The target was the Peptidase M15B domain-containing protein from Jiangella.

Target sequence: MTPSPTPTPTPTPTPTPTPAPTSTGFPPIEGCDATPADDDVPNGELSDAHLCPIGEEHQLQPEAAAAFVALDAYYRAETGESLVACVTDSYRSYDEQVDVADRKPGLAAVPGTSNHGWGLAVDIGCGANTFEGQLYGWLDAHAEDFGWHNPGWAQPGGSNPESWHWEYDSSLLP

Starting minibinder sequence: GLSILELVAILRYLKRQLARAEAAGSSASIRALIASLLAQIRYVRQLIQQRAQEYFERWRRDPNGRRRRRR

This is the structural model for those sequences.
């Protein structure tokens, strides 16, 4: 790659180099002070200290949030569409899961067992509602560059196929 | 500056070079190359996040990008 975008840039010393990142993923969203949850926090018991908003009233643990915002910006740059607008679920607290289980007996995960109780998962609708949808194909081609994937159990041929279910790779957490 | 599309293309290139270096062995020169590639990947991720934050801030302020109302 040899882009030379500047015919004669004025030197701009303004960006002080950011110190080396403290994690292996994308750097934190500006304005979010949240920290990763400790391993012993129970499912659905994350406090606001461990969650960053990603837009549209959804939230995730900080490194998952940072990566998702970057993925969304890439999607918008390629397509002109919002990926966040397609998110139908993100972090779900224990109490929220109790409310869902009460409204949908037999259809909701038992409180304390939801994949969304860790702040590392999203459900994505729009064209990701099916494995043949255009958004699923796009995510399958690009999301792993940002640490997001459709886990093996959720893929076609997995134990519980769910095209909409995407997770941040927990091995990238500090 | 580079666009987010260009930055992601660079990230992919660097990740491919990292995979090649990791497969090539463990000599001192290979370890130095790996360290350099990791530093470049970290820097490119920083730039991608800066572009994402600029885009996210414009989205929040754009009247067409205001949060959807919930019922």
């Amino acid at each position: 790659m040899t882009p030379s975008p500047t015919p004669t840039p004025t030197p701009t010393p303004t960006p002080t180099p950011t110190p080396a990142p403290t994690s292996t993923g994308f750097p934190p969203i500006e304005g979010c002070d949240a920290t990763p949850a400790d391993d012993d926090v129970p499912n659905g018991e994350l406090s606001d200290a461990h969650l960053c908003p990603i837009g549209e009233e959804h939230q995730l643990q900080p490194e998952a949030a940072a990566a998702f915002v970057a993925l969304d910006a890439y999607y918008r740059a390629e397509t002109g569409e919002s990926l966040v607008a397609c998110v139908t679920d993100s972090y779900r607290s224990y109490d929220e899961q109790v409310d869902v289980a009460d409204r949908k007996p037999g259809l909701a995960a038992v409180p304390g067992t939801s994949n969304h109780g860790w702040g590392l998962a999203v459900d994505i609708g729009c064209g990701a509602n099916t494995f043949e949808g255009q958004l699923y194909g796009w995510l399958d081609a690009h999301a792993e560059d940002f640490g997001w994937h459709n886990p093996g159990w959720a893929q076609p041929g997995g134990s519980n196929p769910e095209s909409w279910h995407w997770e941040y790779d927990s091995s990238l957490l500090p | 500056g580079l666009s987010i599309l260009e930055l992601v293309a660079i990230l992919r290139y660097l990740k491919r070079q990292l995979a090649r270096a990791e497969a090539a062995g463990s000599s001192a020169s290979i370890r130095a190359l790996i360290a350099s590639l990791l530093a470049q990947i970290r820097y490119v991720r920083q730039l991608i996040q800066q572009r994402a934050q600029e885009y996210f801030e414009r989205w929040r302020r754009d009247p067409n990008g205001r949060r959807r109302r919930r019922r």

Every structure and effect described here came from computational prediction, and none was confirmed by experiment.

Round 1 introduced R12M+R70L, which, according to the structural model, greatly decreased binding to the target. The variant could not be placed reliably on the target. In the parent sequence, Arg12 of the binder's first helix had hydrogen-bonded to the target's Tyr74 and His142, rested against Tyr74 and formed a salt bridge with Asp145. Arg70, in the third helix, had only grazed the target's Glu56. Methionine carries no charge and cannot donate those hydrogen bonds, so position 12 was the likelier cause, although the replacements were not tested separately.

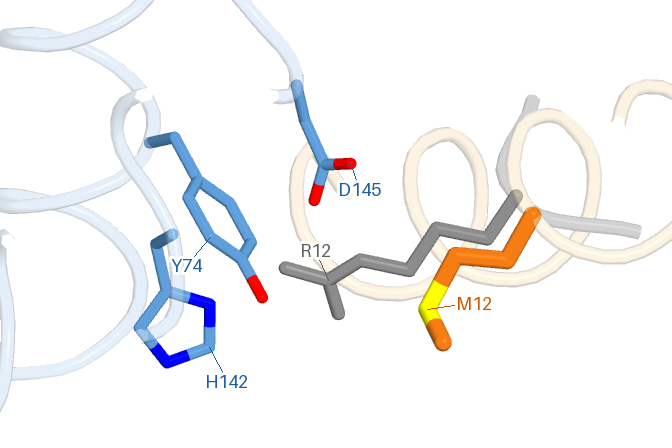
R12M, overlaid on the parent's pose near the target's Tyr74, His142 and Asp145, with the old side chain in gray, the new one in orange and target residues in blue. Only one of the repeated predictions is pictured each time, with dashes for its possible hydrogen bonds; the text goes by what most predictions agree on, which may be fewer bonds.

In round 2, R45I+A52F made predicted binding much weaker, leaving no dependable model of the complex. Both positions lay in the binder's second helix. Arg45 had hydrogen-bonded to the backbone of the target's Thr24 and leaned on Phe26, while Ala52 had sat against the target's Val69. Where an alanine already reaches the target, there may be little room for a phenyl ring, but either replacement could have been responsible.

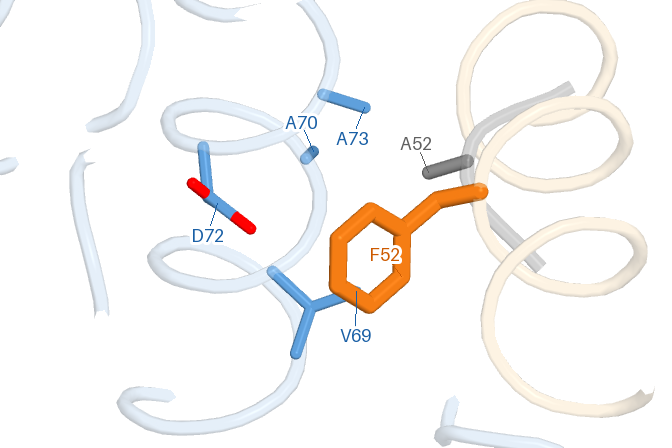
A52F, overlaid on the parent's pose beside the target's Val69, Ala70, Asp72 and Ala73.

In round 3, the Q49F variant was predicted to perform far worse against the target than the parent sequence. Gln49, in the binder's second helix, had lain against the target's Pro27 and hydrogen-bonded to the backbones of Pro27 and Ala66. Phenylalanine cannot make those bonds, and with no credible binding arrangement emerging, its ring apparently offered nothing in exchange in this sequence.

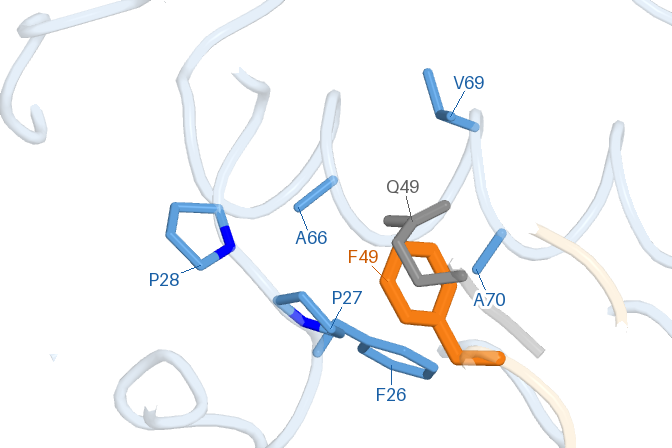
Q49F among the target's Phe26, Pro27, Pro28, Ala66, Val69 and Ala70.

Swapping in L5F+Q53M in round 4 left the design a much weaker predicted binder. Leu5, in the binder's first helix, had nestled against the target's Tyr74, Ala77 and Glu78, and Gln53, in the second, against the target's loop residues Ile29 and Glu30. A rigid ring might have fitted poorly in leucine's place, but without a trustworthy complex the loss could not be assigned to either replacement.

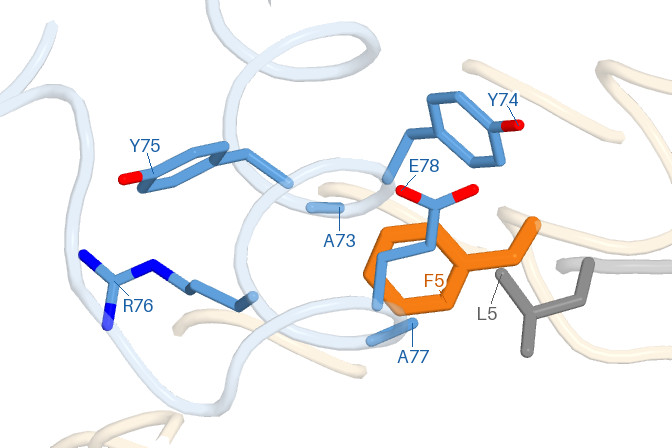
L5F, overlaid on the parent's pose along the target stretch from Ala73 to Glu78.

The thing to know about Y55M+R58E, in round 5, was that it strengthened the modelled interaction with the target. Tyr55, in the binder's second helix, had rested on the target's Ala73 and Arg76. Met55 kept both contacts and also reached Ala77, and elsewhere the binder's Val8 picked up the target's Phe146. A flexible, nonpolar chain plausibly followed this alanine-rich helix surface better than a flat ring. Position 58 had no lasting target contact before or after, though an effect of its charge reversal could not be excluded. The variant became the parent sequence.

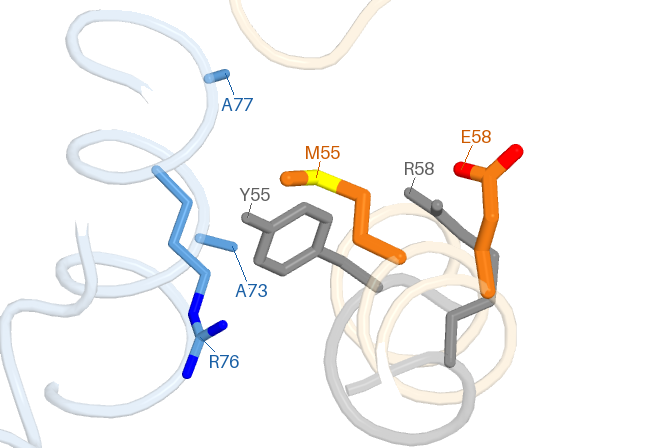
Y55M+R58E, with the target's Ala73, Arg76 and Ala77.

Round 6 tried Q49F on this new parent, and according to the structural model it again sharply decreased binding. The binder gave up the glutamine's hydrogen bonds to the backbones of the target's Pro27 and Ala66, and once more found no reliable position. The replacements at 55 and 58 had not been enough to accommodate the ring.

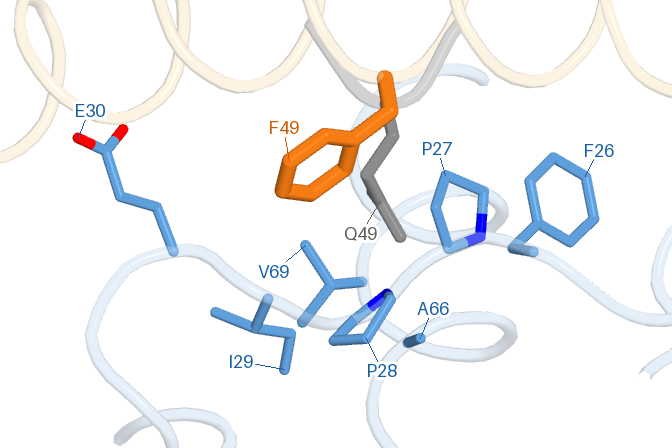
Q49F, overlaid on the parent's pose near the target's Phe26 to Glu30, Ala66 and Val69.

In round 7, R20E made predicted binding essentially no different. Neither arginine nor glutamate at this position in the binder's first helix made a persistent contact with the target, which probably explained why even a charge reversal mattered so little. The parent sequence was kept.

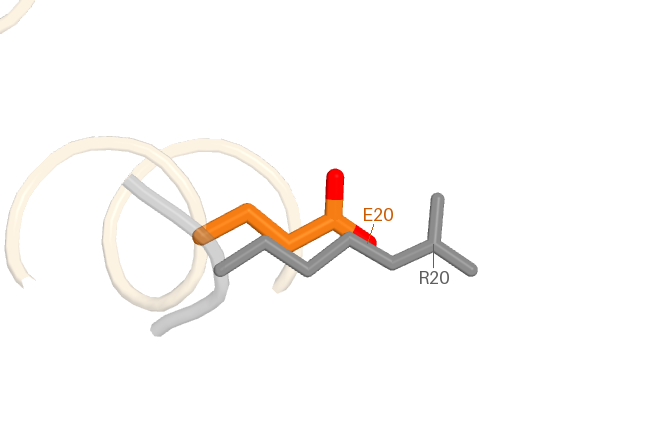
R20E, with no target residue near enough to be drawn.

In round 8, the R12K variant performed better against the target than the parent sequence in the prediction. The binder's Lys12 preserved the salt bridge with the target's Asp145, the hydrogen bond to His142 and the packing against Tyr74. It gave up arginine's hydrogen bond to Tyr74 and its packing against Asp145, so the contacts alone did not explain the gain. Read alongside round 1, the result suggested that this site wanted a positive charge but did not need arginine's broad guanidinium group. R12K was carried forward.

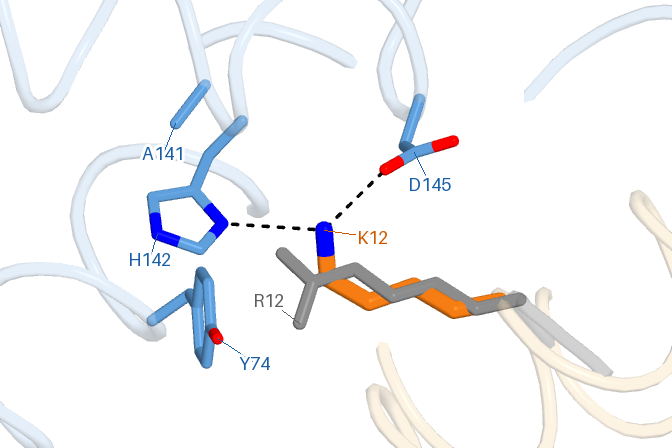
R12K beside the target's Tyr74, Ala141, His142 and Asp145.

Swapping in L5H+R68H in round 9 left the design a weaker binder in the model. His5 still met the target's Ala77 and Glu78 but lost leucine's contact with Tyr74. The binder's Ile4 also came away from the target's Ala77, and its Met55 from Arg76. Position 68, in the third helix, had no consistent target contact in either form, so the polar ring at position 5 was the more likely culprit.

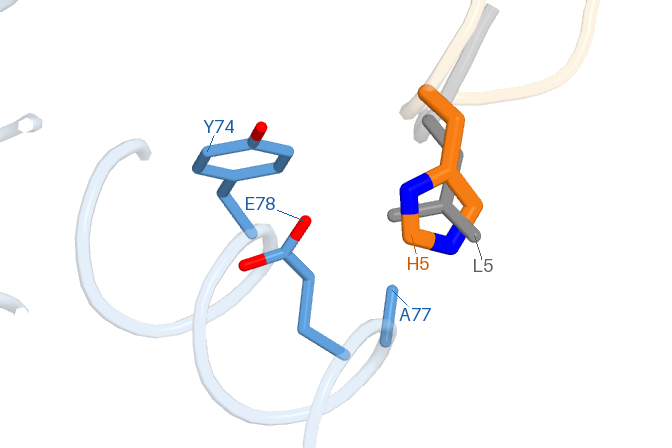
L5H with the target's Tyr74, Ala77 and Glu78.

The point about A52F+M55I, in round 10, was that it severely weakened the predicted interaction, and no convincing complex formed. The binder's Ala52 had been touching the target's Val69, and its Met55 the target's Ala73 and Arg76. Phenylalanine at 52 had now appeared in two heavy losses, which supported the idea of crowding. Still, isoleucine branches close to the backbone and might itself have been unable to follow methionine's path.

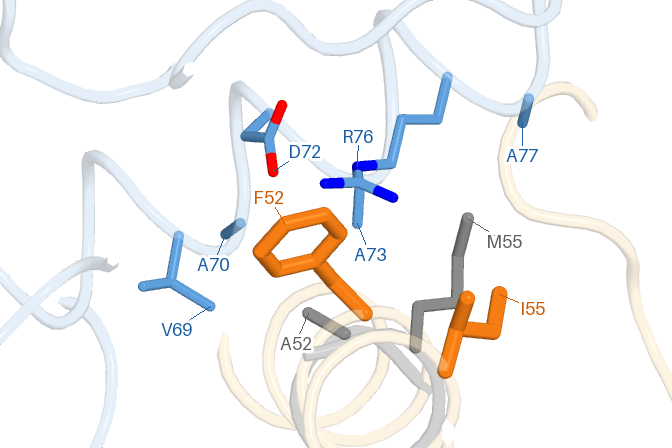
A52F+M55I, overlaid on the parent's pose against the target's Val69, Ala70, Asp72, Ala73, Arg76 and Ala77.

Round 11 tested L5I, which, according to the structural model, left binding to the target about unchanged. Ile5 held on to the target's Ala77 and Glu78 but not Tyr74, and the binder's neighboring Ile4 lost Tyr74 and Ala77. Histidine had also let go of Tyr74, so that loss alone was unlikely to explain round 9. The parent sequence retained Leu5.

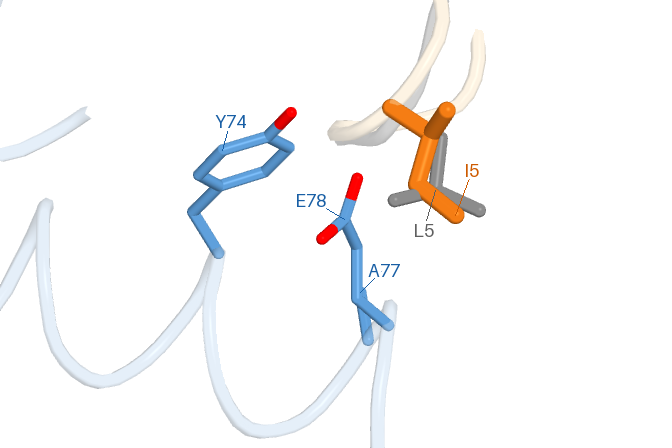
L5I with the target's Tyr74, Ala77 and Glu78.

In round 12, L5N+R45M made no appreciable difference to predicted binding. The binder's Asn5 only brushed the target's Tyr74, Ala77 and Glu78. Met45 lost arginine's hydrogen bond to the backbone of the target's Thr24 but lay along Thr24, Gly25 and Phe26. The binder also lost Ile4's contact with the target's Ala77 and Gln49's hydrogen bond to Ala66. Either these interactions mattered little or methionine's packing offset their loss. Neither replacement was kept.

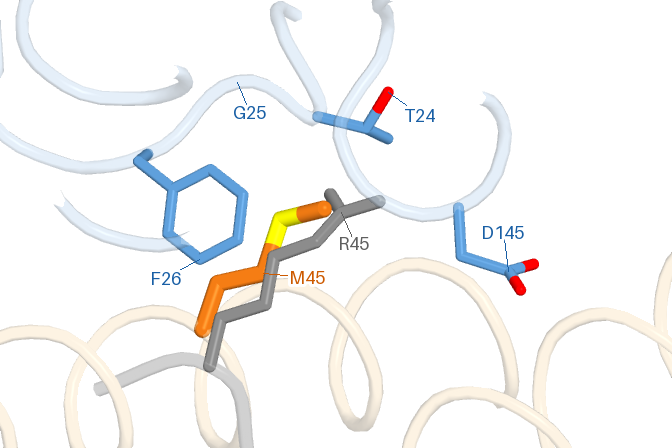
R45M, with the old binder overlaid on the new pose, near the target's Thr24, Gly25, Phe26 and Asp145.

In round 13, the Q49V+W59Q variant was computed to perform on par with the parent sequence. Val49 exchanged glutamine's backbone hydrogen bonds for nonpolar contact with the target's Phe26 and Pro27. Further along the second helix, Trp59 had covered the target's Gly55, Glu56 and Arg76, whereas Gln59 hydrogen-bonded to Arg76. The binder shifted, bringing its Lys15, Leu18 and Leu38 onto the target's Pro174 and taking its Phe56 off Val69. The variant was not adopted, but it showed that the hydrogen bonds from position 49 were dispensable in at least one arrangement.

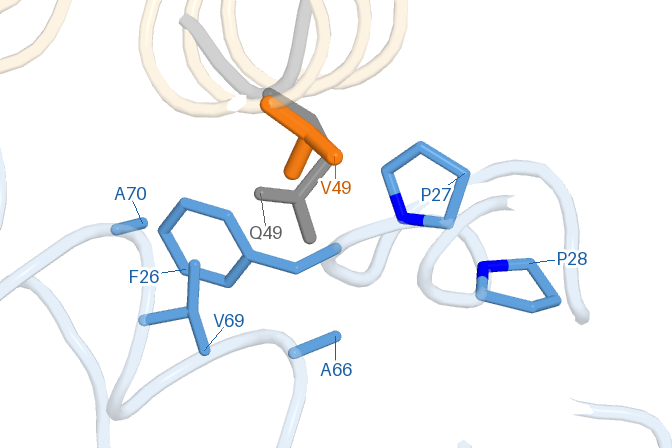
Q49V among the target's Phe26, Pro27, Pro28, Ala66, Val69 and Ala70.

Swapping in V8I+A52D in round 14 left the design a far weaker predicted binder, with no well-defined placement on the target. Val8, in the binder's first helix, had fitted against the target's Tyr74 and Phe146, and Ala52 against Val69. Isoleucine adds only one carbon, whereas aspartate brings a charge to a nonpolar contact, making A52D the stronger suspect. Position 52 was never changed alone, however.

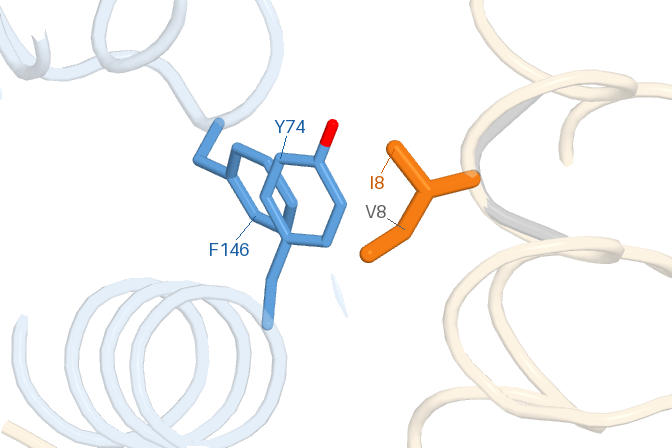
V8I, overlaid on the parent's pose beside the target's Tyr74 and Phe146.

The thing to know about Q49F+F56Y, in round 15, was that it strengthened the predicted interaction. The binder's Phe49 spread across the target's Phe26, Pro27, Pro28, Ile29 and Ala66, a nonpolar patch well suited to an aromatic ring. Phe56, also in the second helix, had touched the target's Ile54 and Val69; Tyr56 kept Val69 and hydrogen-bonded to Asp72. The binder shifted so that its Leu38 met the target's Pro174, while its Arg45 rested on Leu173 and hydrogen-bonded to the Pro174 backbone. In exchange, the binder's Ile4, Val8 and Ile48 left the target's Ala77, Phe146 and Phe26, respectively.

Q49F alone had twice fared very badly, so the tyrosine's hydroxyl may have secured an arrangement in which the ring fitted. F56Y was never tried alone, though, and R12K had also arrived since those attempts. Both new replacements were kept.

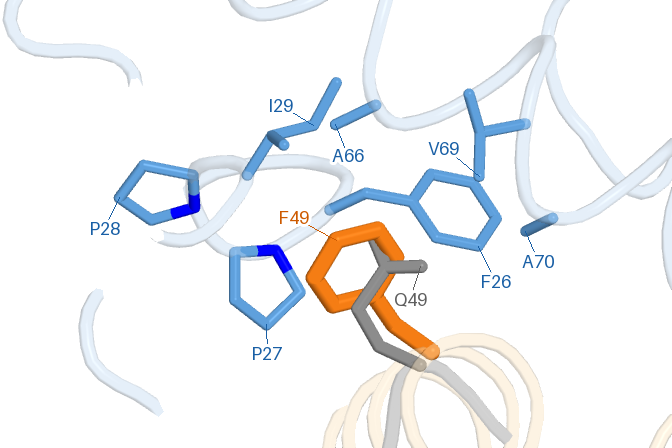
Q49F against the target's Phe26, Pro27, Pro28, Ile29, Ala66, Val69 and Ala70.

The best design overall thus carried R12K+Q49F+Y55M+F56Y+R58E. Its interface was modelled with confidence, and it was predicted to bind far better than the starting design.

Final sequence: GLSILELVAILKYLKRQLARAEAAGSSASIRALIASLLAQIRYVRQLIFQRAQEMYEEWRRDPNGRRRRRR

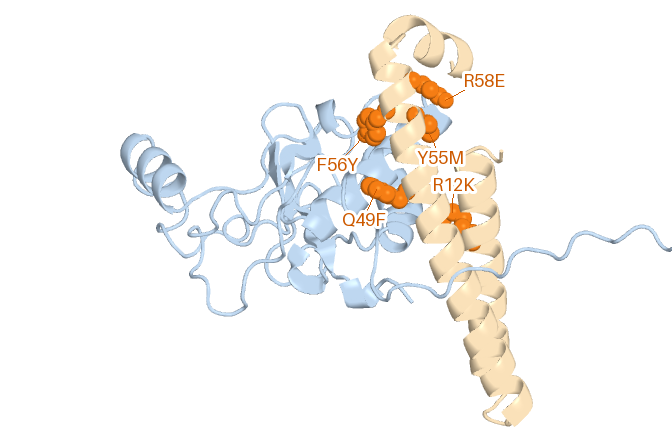
The whole final complex, with the target in pale blue, the binder in pale orange and the side chains that differ from the start as orange spheres.

Taken together, the predictions favored a binder that laid nonpolar side chains on the target helix running from Ala66 to Glu78 and on the Phe26 to Ile29 loop, with polar anchors nearby. In the binder's first helix, Ile4, Leu5 and Val8 covered the region around the target's Tyr74. Position 12 did best with a positive charge, preferably lysine, facing the target's His142 and Asp145, and the binder's Lys15 also paired with Asp145. In the second helix, the predictions favored a small alanine at 52, a flexible methionine at 55 over the target's Ala73 and Ala77, and phenylalanine at 49 together with a tyrosine at 56 that could reach the target's Asp72. Binder positions 20, 45 and 59 appeared more forgiving.

The predictions argued against phenylalanine at 49 as a lone replacement. They also disfavored an uncharged residue at 12, a bulky or charged one at 52 and a ring at 5, although each of these was seen only alongside a second replacement.